# Fitting an antibody to peptidoglycan recognition protein 1

How does an antibody grip a surface crowded with charges? This site on peptidoglycan recognition protein 1, from the fish group Euacanthomorphacea, mixes lysines, arginines and glutamates with a small nonpolar patch. Charged side chains are comfortable in water, so a binder that covers them must offer something in return.

The target sequence: MDQKVNVVSRQQWGAADPKKKETLKSPAGKVVIHHTALPSCTGLAECKTRIASIQRGHMKERGFDDIGYNFLVGGDGTVYEGRGWGVVGAHAKGHNSDSLGIAFMGNFNNEAPSKEAIQSVKGLLQSGVSQSFIAPKFGLFGHRDLGKTECPGEKLYAAIQQLK

The starting antibody variable domains: VH: EVQLVQSGAEVKKPGSSVKVSCKASGGSSDLGIISWVRQAPGQGLEWMGVIIPAYGHANYAQKFQGRVTITADESTSTAYMELSSLRSEDTAVYYCARLQITENGSAYFAYWGQGTLVTVSS VL: NFMLTQPHSVSESPGKTVTISCTRSSGSILRSYVQWYQQRPGSAPTTVIYDDDKRPSGVPDRFSGSIDSSSNSASLTISGLKTEDEADYYCQSGYAGPFGAVFGGGTKLTVL

Modelled complex:
Amino acid sequence: MDQKVNVVSRQQWGAADPKKKETLKSPAGKVVIHHTALPSCTGLAECKTRIASIQRGHMKERGFDDIGYNFLVGGDGTVYEGRGWGVVGAHAKGHNSDSLGIAFMGNFNNEAPSKEAIQSVKGLLQSGVSQSFIAPKFGLFGHRDLGKTECPGEKLYAAIQQLK
Amino acid sequence: EVQLVQSGAEVKKPGSSVKVSCKASGGSSDLGIISWVRQAPGQGLEWMGVIIPAYGHANYAQKFQGRVTITADESTSTAYMELSSLRSEDTAVYYCARLQITENGSAYFAYWGQGTLVTVSS
Amino acid sequence: NFMLTQPHSVSESPGKTVTISCTRSSGSILRSYVQWYQQRPGSAPTTVIYDDDKRPSGVPDRFSGSIDSSSNSASLTISGLKTEDEADYYCQSGYAGPFGAVFGGGTKLTVL
């Protein structure tokens, strides 16, 4: 039985309601890996505060309807619900309508992601395929593959192969 | 239009700290995303760090990590930069700048304060 | 981490065209947008180019920006050079994330 990923819900971390919500029309054909490029967090209390701050920044400073990512992961491997399954994100211009965005919380230009975070995201992707939120033969990308950006940072980008 | 007004020039002794303010006015009342950039006499621009008030956290250039603290008070539309353990090489003009986010998700320093000269002398 | 390298100085006559280069030391120039700032003596910088090739309102169209991926560089080109263009020019690059910046060392433009 594959029950290895607990997702901390929006209610549990205290998310604000989205301004608007758009549903993906089919299972996501792409998964796009991001980093937040903020200091990492490892514990529940620290990460909840960080995610709430990210949501405020995305809605206020970027004009987004909600936190841009579908899911986020902390340094201890805890997965947090962003927009969640089946919702159009705001994370990769030109690709949001056919993708899920997953952000590792931290700056991974010079620091590798934790083993726990990698393992949790691998489990999340397996669960997403099992639930038909992700297409079985989905493409896995770093944000830099799809846009003009340094995201997800050099060390995390190198680690993406571990998620395949 | 947005205007950034910084606190006045300061003369400091080595080993002390300085705190420079940057008040936003005009246009929107929001402070926005504020970056700090310094320029030593006859030298180029050097990025120090940035605060995104909604995040409640700042990012710093590695060179200044541990010596700089950037904060914001949204109720007064004012950002602050504090530099500690001052040395003579910290003599510079310190600028605040407000970022403008572009439609591509990039940003540029669209509005600059007038600069604050900080002189560190023994 | 990467550096942006600019020539220390350039000079050209009024009415002519000057190009100021900005070369990225590691990683592709195509990973980040490039901005250009003008700074006259005693003044704060002002933006002349953002997002590689776009001009803010009020910047004359004789200012243009470009990217050359083969040389891993950005360029600022100023045509119809005027004495008022005499200034220091800085390239800047560096983000989609939470807004860190890398500045080039600056180029002093002299209009003779």
């Amino acid at each position: 039985m594959d029950q290895k990923v607990n997702v901390v819900s929006r209610q549990q971390w205290g998310a604000a309601d989205p301004k608007k919500k758009e549903t993906l029309k089919s299972p996501a054909g792409k998964v796009v890996i991001h980093h937040t490029a903020l200091p990492s967090c490892t514990g529940l209390a620290e990460c909840k505060t960080r995610i709430a701050s990210i949501q405020r920044g995305h809605m206020k400073e970027r004009g987004f309807d909600d936190i841009g990512y579908n899911f986020l992961v902390g340094g201890d491997g805890t997965v947090y619900e962003g927009r969640g399954w089946g919702v159009v994100g705001a994370h990769a211009k030109g690709h949001n309508s056919d993708s899920l965005g997953i952000a590792f919380m931290g700056n991974f230009n010079n620091e590798a992601p934790s083993k726990e975070a990698i393992q949790s995201v691998k489990g999340l992707l397996q669960s997403g395929v099992s639930q038909s939120f992700i297409a079985p033969k989905f493409g896995l990308f770093g944000h830099r593959d799809l846009g003009k950006t340094e995201c997800p940072g050099e060390k995390l980008y190198a680690a993406i192969q571990q998620l395949k | 239009e947005v205007q950034l007004v910084q606190s006045g020039a300061e003369v400091k002794k080595p080993g002390s700290s300085v705190k420079v303010s940057c008040k936003a006015s005009g246009g929107s009342s929001d402070l926005g995303i504020i970056s700090w950039v310094r320029q030593a006499p006859g030298q180029g621009l050097e990025w120090m760090g940035v605060i995104i008030p909604a995040y409640g956290h700042a990012n710093y250039a590695q060179k200044f990590q541990g010596r700089v603290t950037i904060t914001a008070d949204e109720s007064t539309s004012t950002a602050y930069m504090e530099l500690s353990s001052l040395r003579s090489e910290d003599t510079a003009v310190y600028y605040c700048a407000r970022l403008q986010i572009t439609e591509n998700g990039s940003a540029y320093f669209a509005y600059w304060g007038q600069g604050t000269l900080v002189t560190v002398s023994s | 981490n990467f550096m942006l390298t600019q020539p220390h100085s350039v000079s050209e006559s009024p009415g002519k065209t000057v190009t100021i280069s900005c070369t990225r030391s590691s990683g592709s120039i195509l990973r980040s947008y490039v901005q250009w700032y003008q700074q006259r003596p005693g003044s704060a910088p002002t933006t002349v180019i953002y997002d590689d090739d776009k001009r803010p309102s009020g910047v004359p169209d004789r200012f243009s920006g470009s990217i050359d991926s083969s040389s891993n560089s950005a360029s600022l080109t100023i045509s119809g050079l005027k004495t008022e263009d005499e200034a220091d020019y800085y390239c800047q690059s560096g983000y989609a994330g939470p807004f860190g910046a890398v500045f080039g060392g600056g180029t002093k433009l002299t209009v003779l």

All structures and binding effects here are computed, and none has been tested by experiment. Antibody residues carry H: for the heavy chain or L: for the light chain, while target residues have no prefix. Numbering runs sequentially along each chain, without an antibody numbering scheme.

At the start, the heavy chain's binding loops (CDRs) meet a helical stretch from Ser53 to Arg62 and reach Lys93. The light chain covers the loop from Lys148 to Glu150 and the nonpolar pair Ala37 and Leu38. Each mutant is built on the running best and compared with it.

## The light chain's polar edge

Q: L:Ser32, in CDR-L1, only grazes Lys148 and Glu150. What does L:S32N do?

A: Predicted binding is about the same, and the starting design stays the running best. The longer asparagine rests against Glu150, but neighbouring L:Arg31 loses its backbone hydrogen bond to that residue, so gain and loss may cancel.

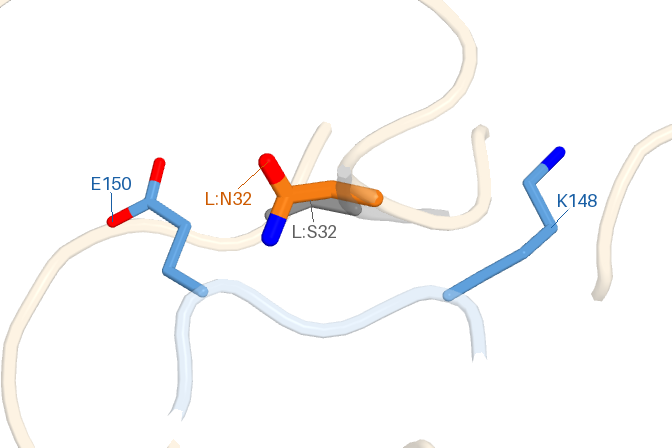
L:S32N beside Lys148 and Glu150, with the old side chain in gray, the new one in orange and target residues in blue. Throughout, dashed lines are the polar contacts of just the one model drawn; the discussion ignores those that don't recur across predictions.

Q: L:Ala96, in CDR-L3, has no lasting contact with the target. How does L:A96N fare?

A: This mutant is a better predicted binder and becomes the running best. The new amide donates or accepts a hydrogen bond with Asn109, which alanine's methyl group cannot do. Reaching this polar partner probably explains the gain.

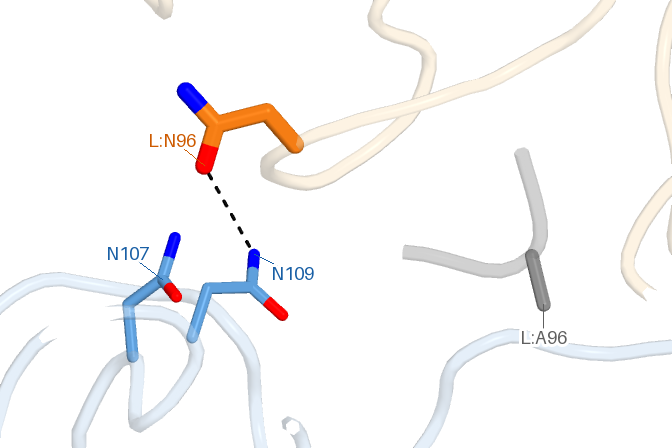
L:A96N near Asn107 and Asn109, with the old binder overlaid on the new pose.

## The heavy loops and the nonpolar patch

Q: H:Leu99, in CDR-H3, does not engage the target consistently. Does H:L99I matter?

A: The modelled interaction hardly changes, and leucine stays. Isoleucine finds no steady partner either, so moving the side chain's branch point seems to matter little.

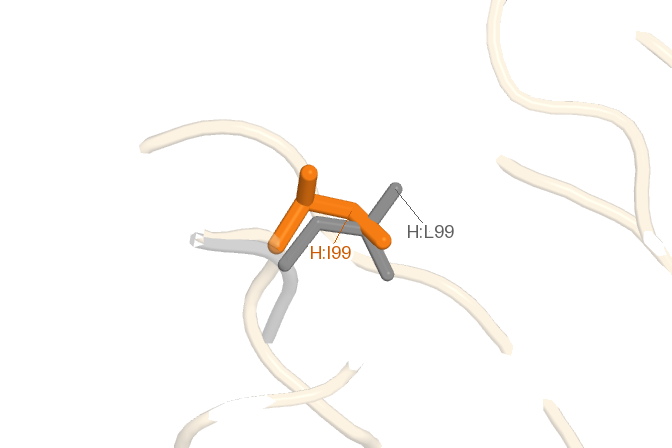
H:L99I, with no target residue near enough to draw.

Q: H:His57, in CDR-H2, lies against Pro39, and L:Ser32 brushes Lys148. What happens with H:H57Y and L:S32N together?

A: Predicted binding stays level, and neither change is kept. The tyrosine covers Leu38 as well as Pro39, while the asparagine only skims Lys148 and Glu150. Salt bridges appear from H:Asp30 to Lys60 and from H:Glu103 to Lys93. The contacts do not explain why these additions bring no benefit.

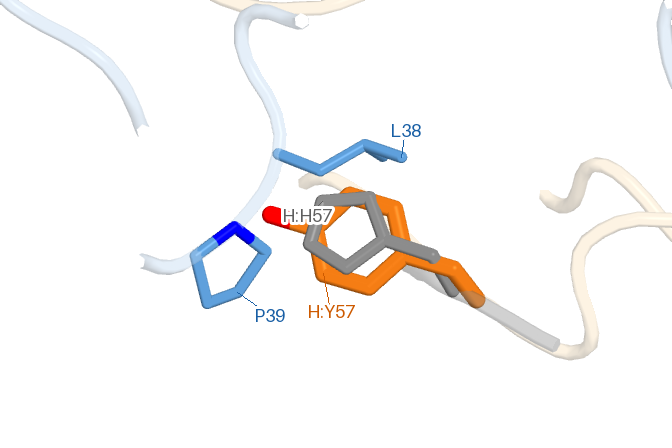
H:H57Y beside Leu38 and Pro39.

Q: H:Tyr55, in CDR-H2, sits against Leu38, Ser53 and Gly57. What is the effect of H:Y55W?

A: The modelled interaction gets weaker. Tryptophan keeps Leu38 and Gly57 but loses Ser53. Glycine lets a ring approach a helix closely, and the larger indole may fit that space less well than tyrosine.

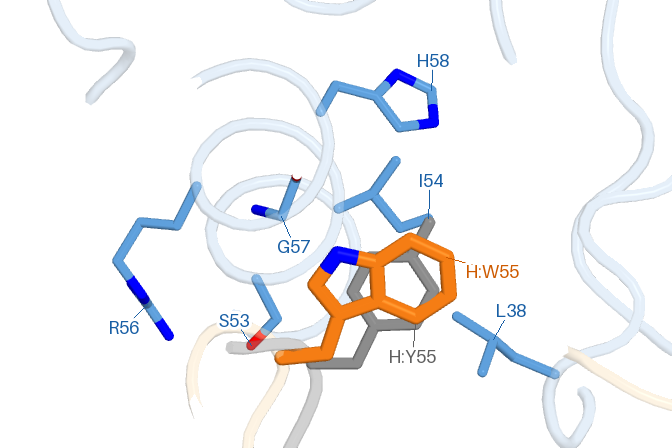
H:Y55W with Leu38 and helix residues including Ser53 and Gly57.

## Around Glu150, Lys93 and Ala37

Q: L:Tyr95, in CDR-L3, leans on Glu150. Where does L:Y95I lead?

A: It is predicted to diminish binding. Isoleucine makes no lasting target contact, and the hydrogen bond from L:Asn96 to Asn109 disappears. L:Pro98 also leaves Leu38, and H:Ile101 leaves Glu61. The ring probably helps position its loop as well as touching the target.

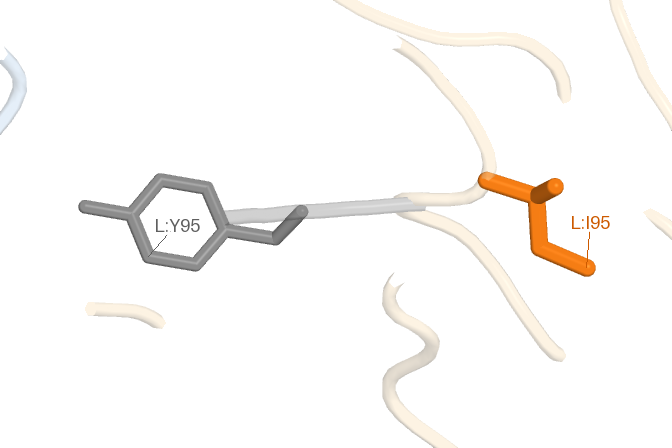
L:Y95I, with the old binder overlaid on the new pose and no target residue near enough to draw.

Q: H:Glu103, in CDR-H3, lightly touches Lys93, while L:Pro98, in CDR-L3, nestles against Ala37 and Leu38. What do H:E103Y and L:P98Y do together?

A: The mutant is a far poorer predicted binder, and its pose shifts. H:Tyr103 lies against Lys93 with a backbone hydrogen bond, but L:Tyr98 leaves the nonpolar patch and just reaches Glu61 and Arg62. Despite some new contacts elsewhere, the hydrogen bonds from H:Asn104 to Lys93 and L:Asn96 to Asn109 are lost. Added bulk may force the shift, though neither change can be blamed alone.

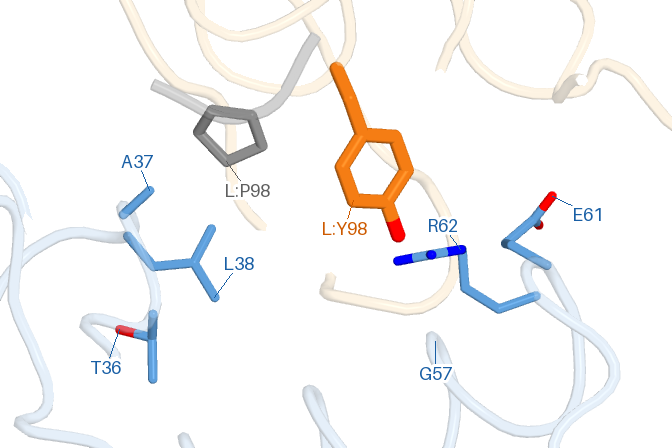
L:P98Y with target residues including Ala37, Leu38, Glu61 and Arg62.

Q: L:Arg31, in CDR-L1, contacts Thr149, Glu150 and the similarly charged Arg144, and its backbone hydrogen bonds to the backbones of the first two. What about L:R31K?

A: This change is predicted to destabilize the complex. Lysine preserves the contacts with Thr149 and Glu150 but no longer meets Arg144. Flat arginine head groups can stack despite their like charges, so that contact may be worth more than the repulsion costs.

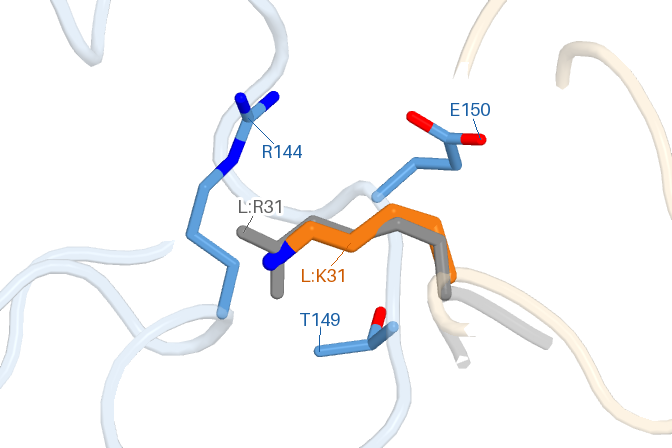
L:R31K beside Arg144, Thr149 and Glu150.

Q: L:Pro98 rests on Ala37 and Leu38. How does L:P98I compare?

A: Predicted binding is essentially unchanged, and proline stays. Isoleucine has no steady hold on the target, but neighbouring L:Phe99 takes over both contacts. Keeping the patch covered may matter more than which residue covers it.

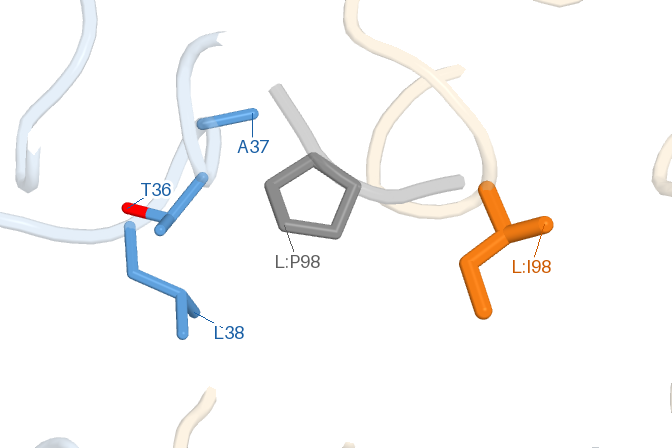
L:P98I near Thr36, Ala37 and Leu38.

## The heavy chain at Glu61 and Lys93

Q: H:Ile33, in CDR-H1, presses against Glu61. What follows from H:I33Y?

A: The result is a poorer predicted binder. Tyrosine still meets Glu61, but H:Ile101 no longer does, and L:Phe99 replaces L:Pro98 on the nonpolar patch. The larger ring may crowd its neighbours without gaining a new partner.

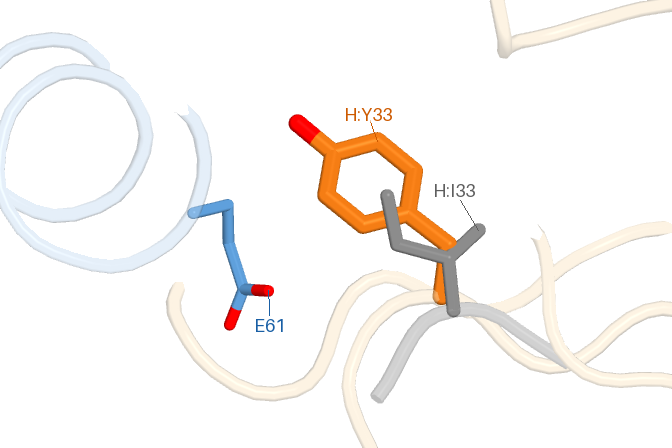
H:I33Y beside Glu61.

Q: H:Asn104, in CDR-H3, forms a hydrogen bond with Lys93. What does H:N104R do?

A: The modelled interaction weakens. Arginine makes only glancing contact with Lys93, and H:Ile101 loses Glu61 and Arg62, although H:Gly105 gains a backbone hydrogen bond to Arg62. A likely reason is that asparagine can accept a hydrogen bond from lysine, whereas arginine's side chain offers donors and another positive charge.

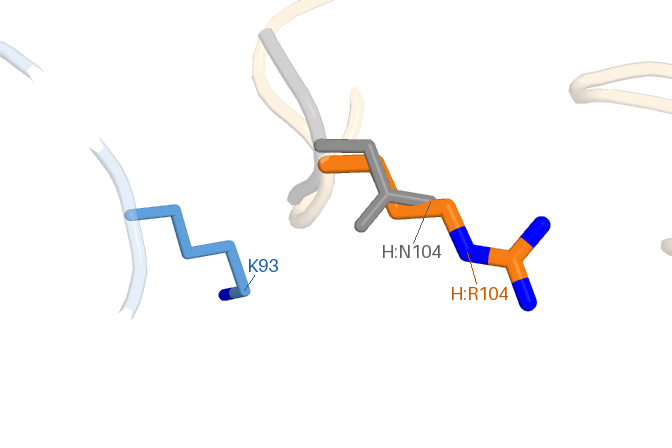
H:N104R beside Lys93.

## The Lys148 loop and the Gly57 helix

Q: L:Arg31 lies along Arg144, Thr149 and Glu150, and L:Pro98 covers Ala37 and Leu38. How do L:R31Q and L:P98F fare together?

A: The pair is predicted to diminish binding. Glutamine hydrogen bonds to Glu150 and keeps the backbone link to Thr149, but loses arginine's packing. L:Phe98 moves to Arg62, leaving the patch to L:Phe99. Losing Arg144 echoes the lysine mutant, though either change could contribute here.

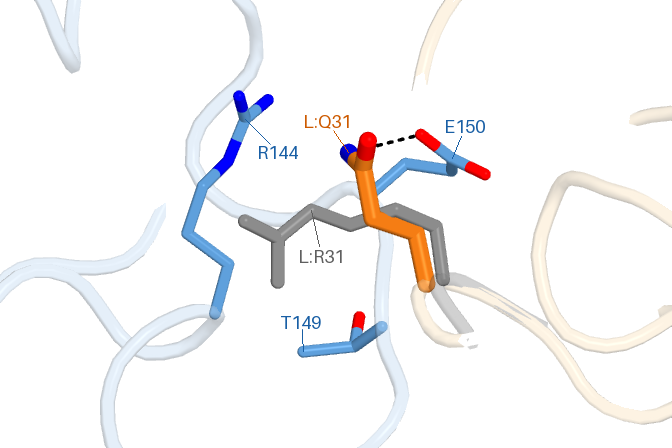
L:R31Q beside Arg144, Thr149 and Glu150.

Q: H:Tyr55 touches Leu38, Ser53 and Gly57, and L:Tyr95 touches Glu150. What comes of H:Y55R with L:Y95V?

A: The modelled interaction gets much weaker. No reliable pose emerges, so the new contacts cannot be read. Replacing either tyrosine alone with a different residue also lowers predicted binding, suggesting that both rings help seat the antibody.

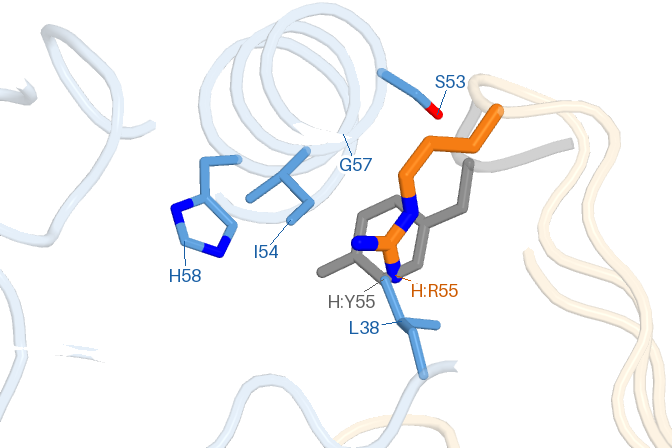
H:Y55R with Leu38, Ser53, Ile54, Gly57 and His58.

Q: L:Tyr33, in CDR-L1, lies against Lys148. What is the effect of L:Y33R?

A: It is predicted to destabilize the complex. Arginine still touches Lys148 but brings a positive charge close to it. An aromatic ring can suit both lysine's hydrocarbon stem and its charged tip, so the change probably trades a favorable contact for repulsion.

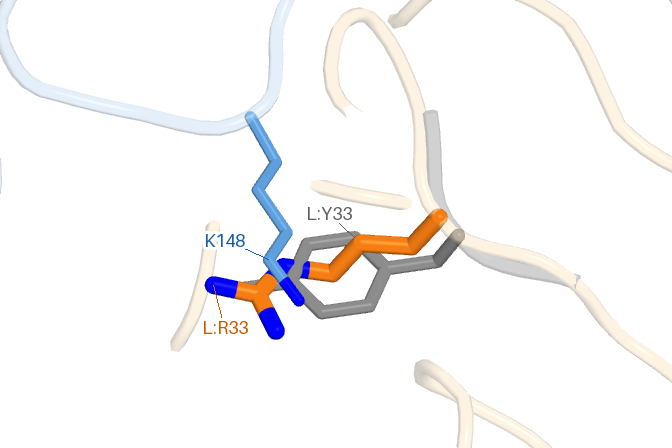
L:Y33R beside Lys148.

Q: H:Ala54, in CDR-H2, contacts Arg56, and L:Asp52, in CDR-L2, forms a salt bridge with Lys148. What happens with H:A54Q and L:D52Q?

A: This mutant is a much poorer predicted binder. H:Gln54 spreads across Arg56, Gly57, Lys60 and Glu61, while Lys60 switches its salt bridge from H:Glu74 to H:Asp30. Neutral L:Gln52 scarcely reaches Lys148. Losing that charge pair is a plausible cause, but crowding at the helix cannot be excluded.

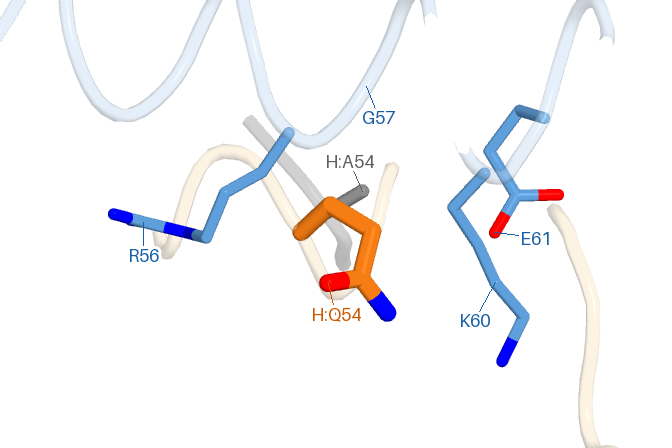
H:A54Q among Arg56, Gly57, Lys60 and Glu61.

Q: H:Ile52, in CDR-H2, has no persistent target contact, and L:Ser32 grazes Lys148. What do H:I52A and L:S32N do together?

A: They are predicted to boost binding, and both join the running best. H:Ala52 makes no steady contact, but L:Asn32 rests on Glu150 and hydrogen bonds to it. L:Asn96 adds a backbone hydrogen bond to Glu150, and L:Arg31 gains a hydrogen bond to the backbone of Thr149. H:Tyr55 trades Leu38 for Glu61, which H:Ile101 leaves, and L:Arg24 loses its salt bridge to Glu150.

Since the earlier mutants containing L:S32N show no gain, the smaller H:Ala52 may let the antibody settle so that the asparagine becomes useful. H:I52A is never tried alone, so its share is unknown.

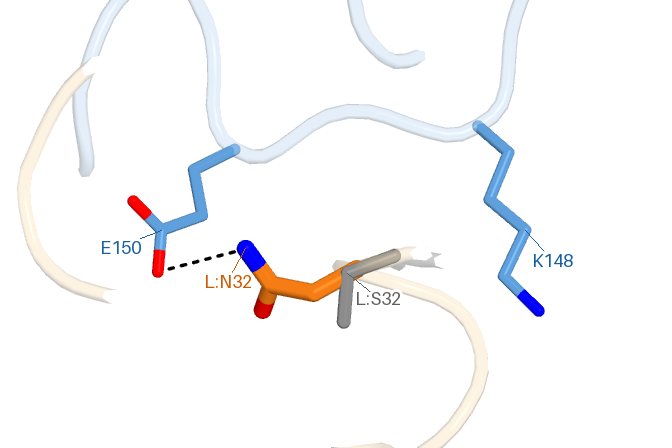
L:S32N beside Lys148 and Glu150.

## The whole interface

The overall best design carries H:I52A, L:S32N and L:A96N. It is a far better predicted binder than the start, with a confidently modelled interface.

Its sequence: VH: EVQLVQSGAEVKKPGSSVKVSCKASGGSSDLGIISWVRQAPGQGLEWMGVIAPAYGHANYAQKFQGRVTITADESTSTAYMELSSLRSEDTAVYYCARLQITENGSAYFAYWGQGTLVTVSS VL: NFMLTQPHSVSESPGKTVTISCTRSSGSILRNYVQWYQQRPGSAPTTVIYDDDKRPSGVPDRFSGSIDSSSNSASLTISGLKTEDEADYYCQSGYNGPFGAVFGGGTKLTVL

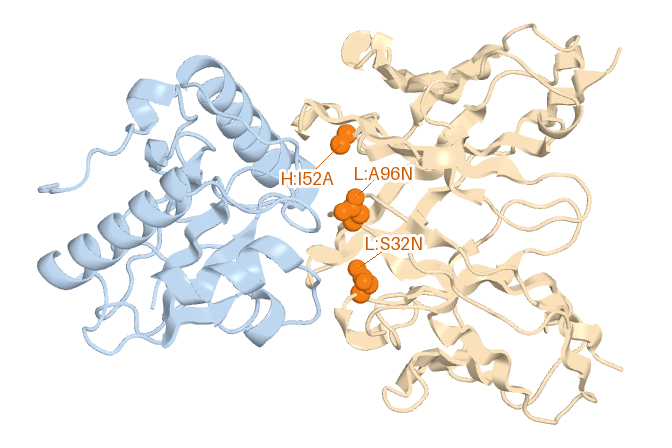
The final complex, with the target in pale blue, the binder in pale orange and the changed side chains as orange spheres.

On the light chain, the predictions favor compact amides that reach polar partners: L:Asn96 at Asn107 and Asn109, and L:Asn32 at Glu150 when accompanied by H:Ala52. They favor arginine at L:31, even beside Arg144, and tyrosine at L:95. Lys148 appears best served by the ring of L:Tyr33 and probably the negative charge of L:Asp52.

On the heavy chain, they favor H:Tyr55 and H:Ile33 over larger replacements against the helix, and a hydrogen bond acceptor such as H:Asn104 at Lys93. In the final model, H:Glu74 pairs with Arg56 and Lys60, while H:His57 and L:Pro98 cover the nonpolar stretch from Ala37 to Pro39.

The predictions argue against placing new positive charges beside Lys93 or Lys148, or replacing the interface tyrosines. Large rings at L:98 and glutamine at H:54 are also suspect, though they appear only in paired changes. Overall, the models favor side chains matched to their partners in size and charge, and extra contacts alone do not ensure a better predicted binder.